# Nanobody design against an Acetobacterium DUF5348 protein

A tyrosine in a loop, next to an aspartate and near several valine-bearing strands, marked the site on the target, a DUF5348 domain-containing protein from Acetobacterium. All structures and binding outcomes here came from computation, not measurement.

Target sequence: MKKGTLLVSGNKTYQIVGLNGRDLVLVETSGNYDQVLIYGPQELWLLIEENRFELVVEGKKKSSGKK

Starting nanobody: QVQLQESGGGLVQAGGSLRLSCAASGSTSSYLFEGWYRQAPGKEREFVAGIFLEEEIKYADSVKGRFTISRDNAKNTVYLQMNSLKPEDTAVYYCAVTRIPNGRGVIINLRDNLYWGQGTQVTVSS

The two are predicted to dock like this:
Amino acid sequence: MKKGTLLVSGNKTYQIVGLNGRDLVLVETSGNYDQVLIYGPQELWLLIEENRFELVVEGKKKSSGKK
Amino acid sequence: QVQLQESGGGLVQAGGSLRLSCAASGSTSSYLFEGWYRQAPGKEREFVAGIFLEEEIKYADSVKGRFTISRDNAKNTVYLQMNSLKPEDTAVYYCAVTRIPNGRGVIINLRDNLYWGQGTQVTVSS
Repeated sequence: MKKGTLLVSGNKTYQIVGLNGRDLVLVETSGNYDQVLIYGPQELWLLIEENRFELVVEGKKKSSGKK
Repeated sequence: QVQLQESGGGLVQAGGSLRLSCAASGSTSSYLFEGWYRQAPGKEREFVAGIFLEEEIKYADSVKGRFTISRDNAKNTVYLQMNSLKPEDTAVYYCAVTRIPNGRGVIINLRDNLYWGQGTQVTVSS
């Protein structure tokens, strides 16, 4: 999983914005940027396998404003 | 503890520009977040622009293309350049920061973990 990857959980969308050491940092982008999530890569993968998060893997979307 | 001081607010006509500054003082470390929120009368404080992990910049949809956030590492200062100002940009603008946590957190409610500045008023007249 890489910077810019989008994930959905419930009605919220998150984006991987970078790393803190080896951990992935995700920011909620579907509201007022209220939540930041920090997961190890294996932990996030497990949550995806458990359907707690869903990867948005379909092609290129309209640019979300990575600025 | 970090202390934040905003400056650069004021009264400006619609279409004009302002540049806000947020100088940080005290003990500082790597930032998880540094950025700007604003609060208009009768409304909740809302996100405007931020820098995550000193690199990834995000803007609220209402200000994209008009506002630019930047920082000067040597001065520990974050700037918000506000162009094409509209009356609906009228608010108290707050600088806010938080640092990278020392441990792993599953969920961090950003707003609950920010150090806030005192705010600077921006008033845009039509």

Numbering ran sequentially along each chain, without an antibody scheme. In the starting model, the binder's CDR2 loop lay against target Val17, Val25 and Val27, while its CDR3 loop made backbone hydrogen bonds with target Asp34, Val36 and Ile38. Each step made one swap in the current lead, the best binder design up to that point.

1. Ile107→Met, in CDR3, was predicted to be harmless but no help, and was not kept. Isoleucine had rested against target Leu37, and the longer methionine also reached target Gln35. Touching more of the strand did not by itself improve the prediction.

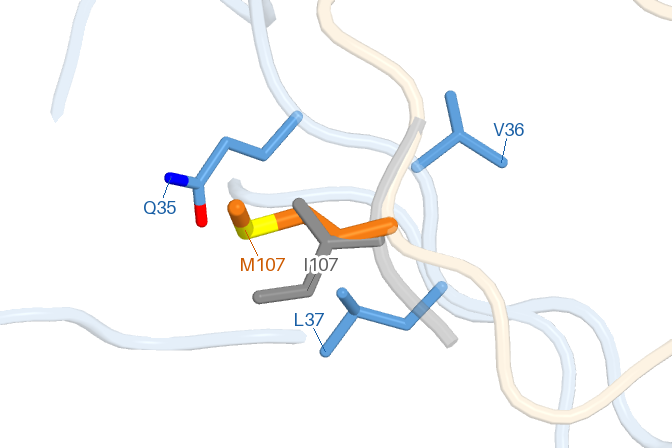
Ile107→Met, with the old side chain gray, the new one orange, and target Gln35, Val36 and Leu37 blue. The close-ups each come from a single predicted structure, whose polar contacts are dashed; a bond that most other predictions lack is treated as absent in the text.

2. Lys58→Gln, in CDR2, scored level with the current lead, so lysine stayed. Both side chains lay against target Tyr33, but lysine hydrogen-bonded to target Gln15 and glutamine to Tyr33 itself. One polar contact apparently stood in for another, and new framework hydrogen bonds to target Asn32 brought no net gain.

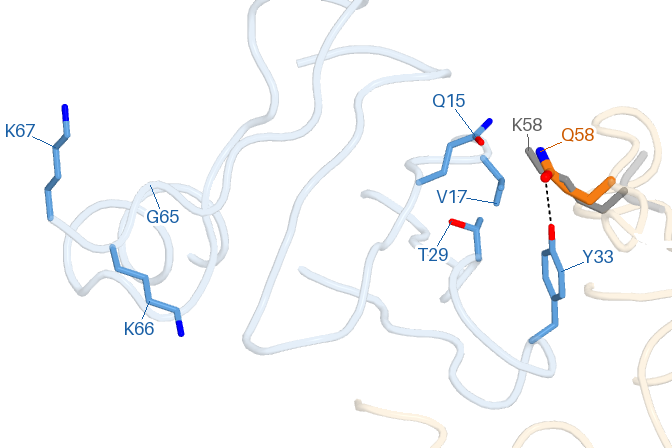
Lys58→Gln near target Gln15, Val17, Thr29 and Tyr33.

3. Ile100→Lys, in CDR3, made the design more likely to bind, by the model, and was carried forward. Isoleucine had pressed against target Asn20, whereas lysine only grazed it and neighbouring Leu19. Backbone hydrogen bonds appeared from binder Pro101 to target Asn20 and from binder Tyr59 to target Tyr33. The benefit may have been indirect, with a water-friendly side chain letting the loop settle against the polar asparagine.

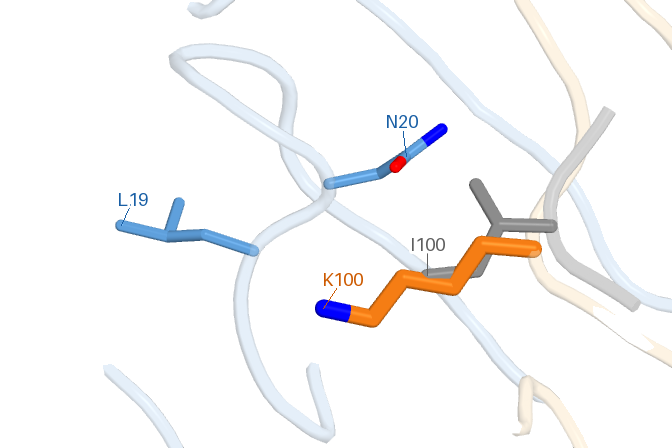
Ile100→Lys beside target Leu19 and Asn20.

4. Asn109→Pro, in CDR3, was predicted to be helpful and joined Lys100 in the current lead. Asparagine had hardly reached target Asp34, but proline sat against it. Binder Arg111 added packing and a backbone hydrogen bond to the same aspartate, and binder Ile108 met target Gln35. Proline restricts the backbone, so it may have held this stretch in a shape that suited the target.

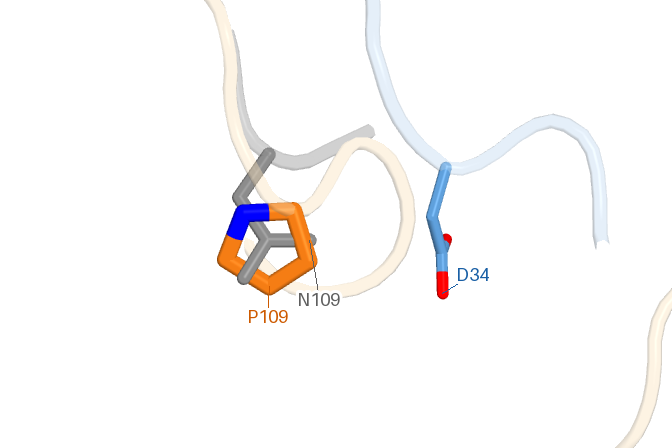
Asn109→Pro beside target Asp34.

5. Phe52→Leu, in CDR2, scored far below the current lead and was dropped. The phenyl ring had covered target Val17 and Val27, while leucine lay against target Tyr33 instead. Other contacts shifted too, and binder Lys58 lost its hydrogen bond to target Gln15. Leucine, though hydrophobic, probably lacked the breadth to span both valines.

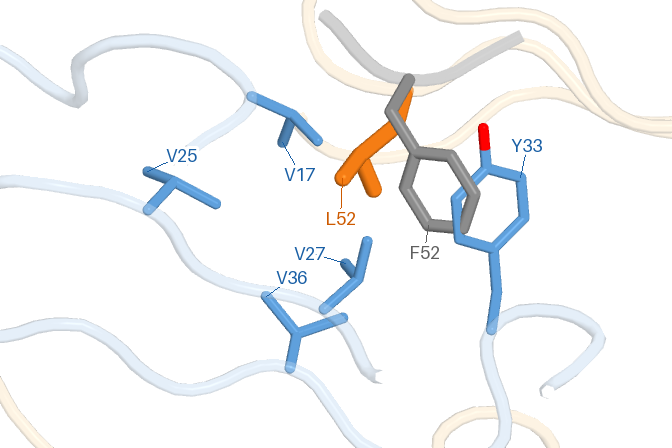
Phe52→Leu among target Val17, Val25, Val27, Tyr33 and Val36.

6. With Phe52→Ile, the design was much less likely to bind, by the model, and phenylalanine stayed. Without the ring on target Val17 and Val27, the binder could not be placed reliably, leaving no new contacts to interpret. A branched aliphatic side chain again seemed a poor substitute for a flat ring.

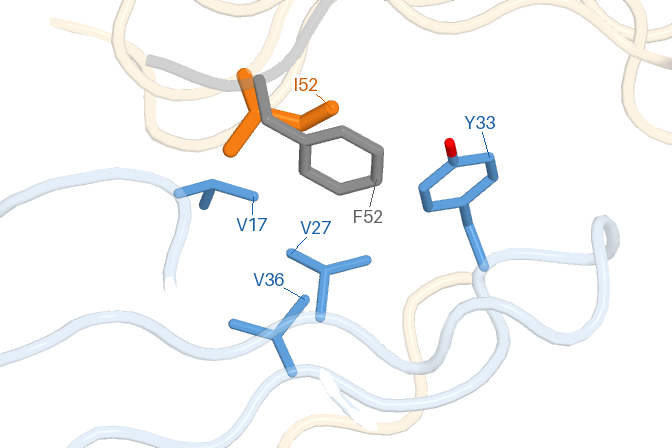
Phe52→Ile with target Val17, Val27, Tyr33 and Val36.

7. Leu110→Asp, in CDR3, was predicted to be very harmful and was discarded. Leucine had packed against target Asp34 and Val36 while its backbone hydrogen-bonded to that of Asp34. Aspartate held no lasting contact, and binder Arg111 also lost its backbone bond to Asp34. Lost hydrophobic packing was a likely cause, perhaps compounded by repulsion between the two aspartates.

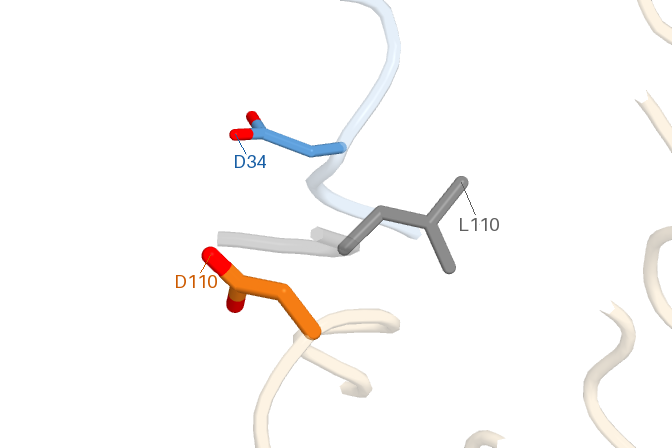
Leu110→Asp near target Asp34, with the old binder overlaid on the new pose.

8. Arg104→Tyr, in CDR3, scored far below the current lead, which stood. Arginine had lain against target Asp23 and Gly40 and formed salt bridges with Asp23 and Glu43. Tyrosine leaned on target Tyr39 instead, and that aromatic contact apparently could not replace the charge pairing.

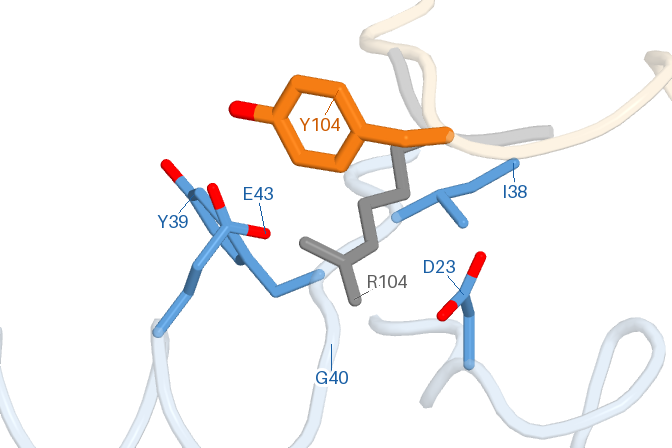
Arg104→Tyr among target Asp23, Ile38, Tyr39, Gly40 and Glu43.

9. Gly103→Arg, in CDR3, left the design about as likely to bind, by the model, and was not adopted. Glycine's backbone hydrogen bond to target Asn20 gave way to glancing contacts with Asn20 and Ile38, while binder Leu110 gained a backbone bond to target Asp34. The position seemed to have room for a large, positive side chain.

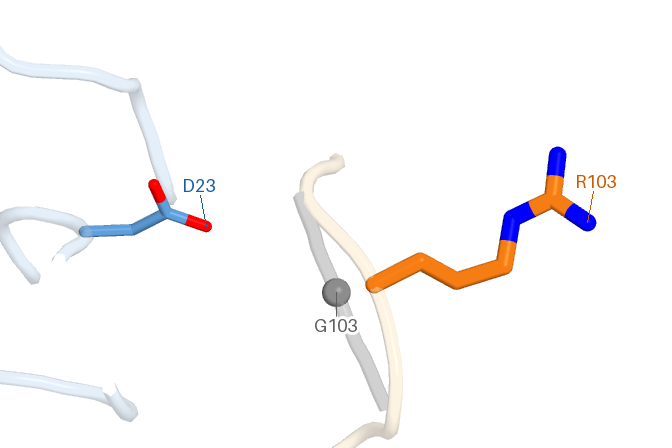
Gly103→Arg near target Asp23.

10. Phe52→Gln was predicted to be strongly harmful and was set aside. The ring's packing on target Val17 and Val27 was gone, and the model found no trustworthy arrangement for the complex. A polar amide was presumably ill suited to two valines, whose side chains offer no hydrogen-bond partners.

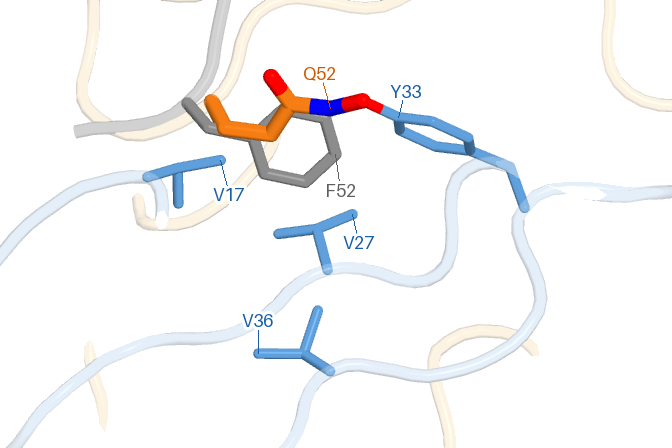
Phe52→Gln with target Val17, Val27, Tyr33 and Val36.

11. Arg104→Ser made the design less likely to bind, by the model, so arginine remained. Serine touched target Ile38 but lost the salt bridges to target Asp23 and Glu43. With both a small and a large neutral replacement scoring lower, the missing charge was the likely common cause. Serine may have cost less than tyrosine because it was easier to accommodate.

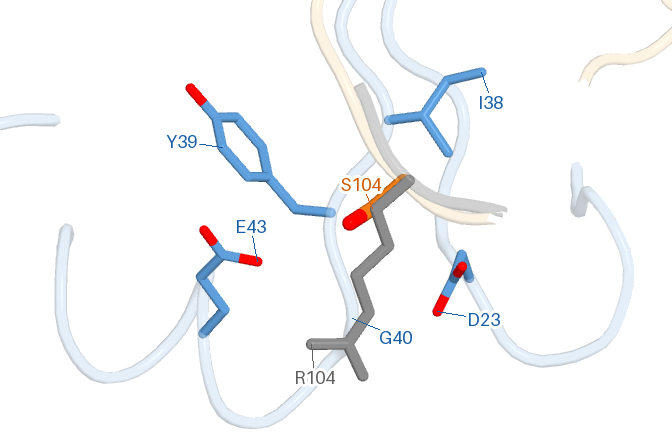
Arg104→Ser among target Asp23, Ile38, Tyr39, Gly40 and Glu43.

12. Leu110→Thr scored far below the current lead and was rejected. Threonine only brushed target Asp34, losing leucine's backbone bond there and its packing on target Val36. As in step 7, binder Ile108 and Arg111 lost contacts too. Since threonine is neutral, repulsion could not explain both results, and leucine's nonpolar bulk probably anchored this segment.

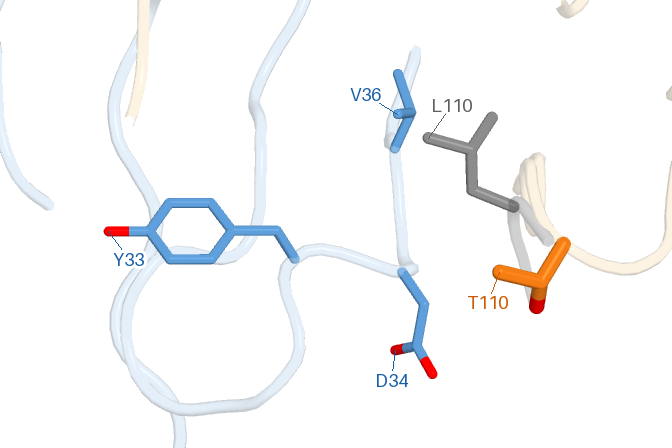
Leu110→Thr beside target Tyr33, Asp34 and Val36.

13. Gly103→Glu was predicted to be harmful, and glycine was retained. Glutamate lost the backbone bond to target Asn20 and found no stable partner, while binder Arg111 lost some contact with target Asp34. Arginine at 103 had given up the same Asn20 bond without penalty, which suggested that the trouble was a negative charge near target Asp23.

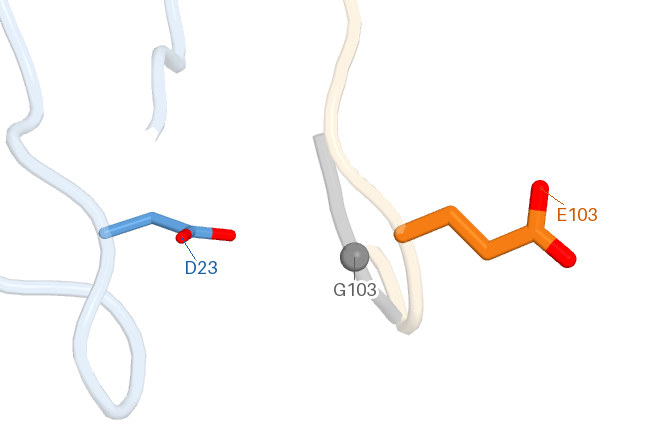
Gly103→Glu near target Asp23.

14. Val106→Ile, in CDR3, scored about even with the current lead and was not taken up. Both side chains rested on target Leu37, so the extra carbon seemed to find nothing new to cover. An added backbone bond from binder Leu110 to target Asp34 made no evident difference.

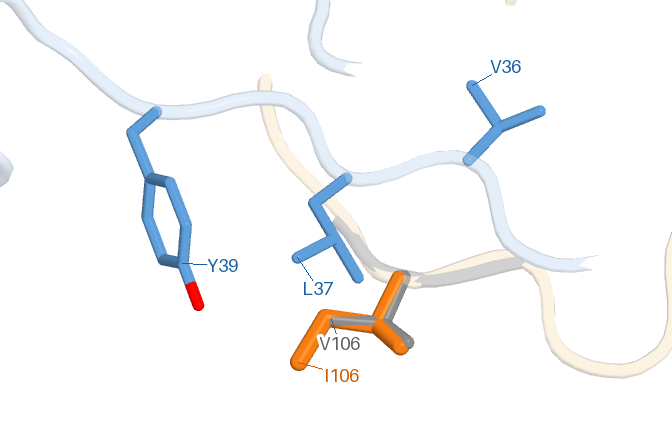
Val106→Ile beside target Val36, Leu37 and Tyr39.

15. Tyr59→Phe, in CDR2, was predicted to be harmless, without displacing the current lead. Tyrosine had shared a backbone hydrogen bond with target Tyr33, which phenylalanine merely skimmed. Neither that bond nor the hydroxyl appeared to contribute much.

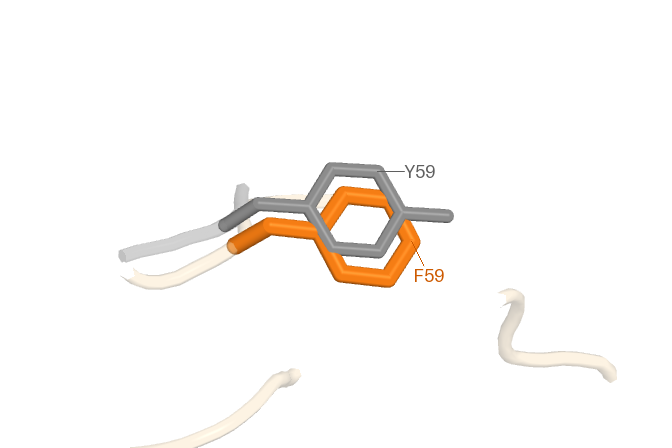
Tyr59→Phe, with no target residue close enough to be drawn.

16. Phe52→Tyr scored below the current lead and was not kept. Tyrosine preserved the packing on target Val17 and Val27, which probably explained why it cost less than the non-aromatic swaps. The contacts did not clearly account for the remaining penalty, although binder Pro109 slipped off target Asp34. A hydroxyl may have been awkward on this nonpolar surface.

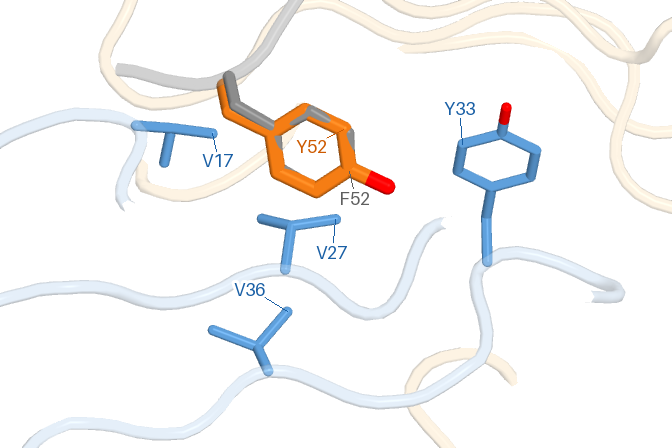
Phe52→Tyr with target Val17, Val27, Tyr33 and Val36.

The best design overall carried Ile100→Lys + Asn109→Pro. It scored far above the starting nanobody, and its interface was predicted with confidence.

Final nanobody: QVQLQESGGGLVQAGGSLRLSCAASGSTSSYLFEGWYRQAPGKEREFVAGIFLEEEIKYADSVKGRFTISRDNAKNTVYLQMNSLKPEDTAVYYCAVTRKPNGRGVIIPLRDNLYWGQGTQVTVSS

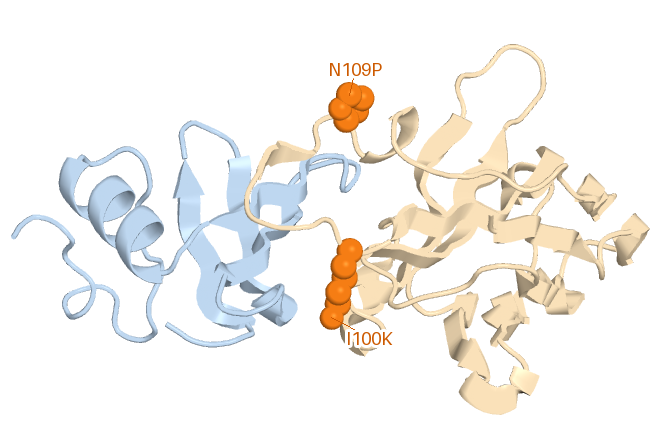
The final complex, with the target pale blue, the binder pale orange, and the side chains from Ile100→Lys + Asn109→Pro as orange spheres.

The predictions favored three binder side chains as anchors: a nonpolar aromatic ring, Phe52, over target Val17 and Val27; a long positive residue, Arg104, reaching target Asp23 and Glu43; and a bulky hydrophobic one, Leu110, against target Asp34 and Val36. Around them, the CDR3 backbone paired with target Asp34, Val36 and Ile38. Salt bridges from binder Glu55 and Glu56 to target Lys3, and from binder Arg111 to target Asp34, were present at the start and the end but were never tested.

Within CDR3, the model preferred lysine to isoleucine at 100 and proline to asparagine at 109, possibly for their effects on loop shape. Binder positions 58, 59, 106 and 107 accepted conservative swaps without gain. The predictions argued against removing or hydroxylating the ring at 52, neutralizing 104, putting a short polar residue at 110, or placing an acid at 103 near target Asp23.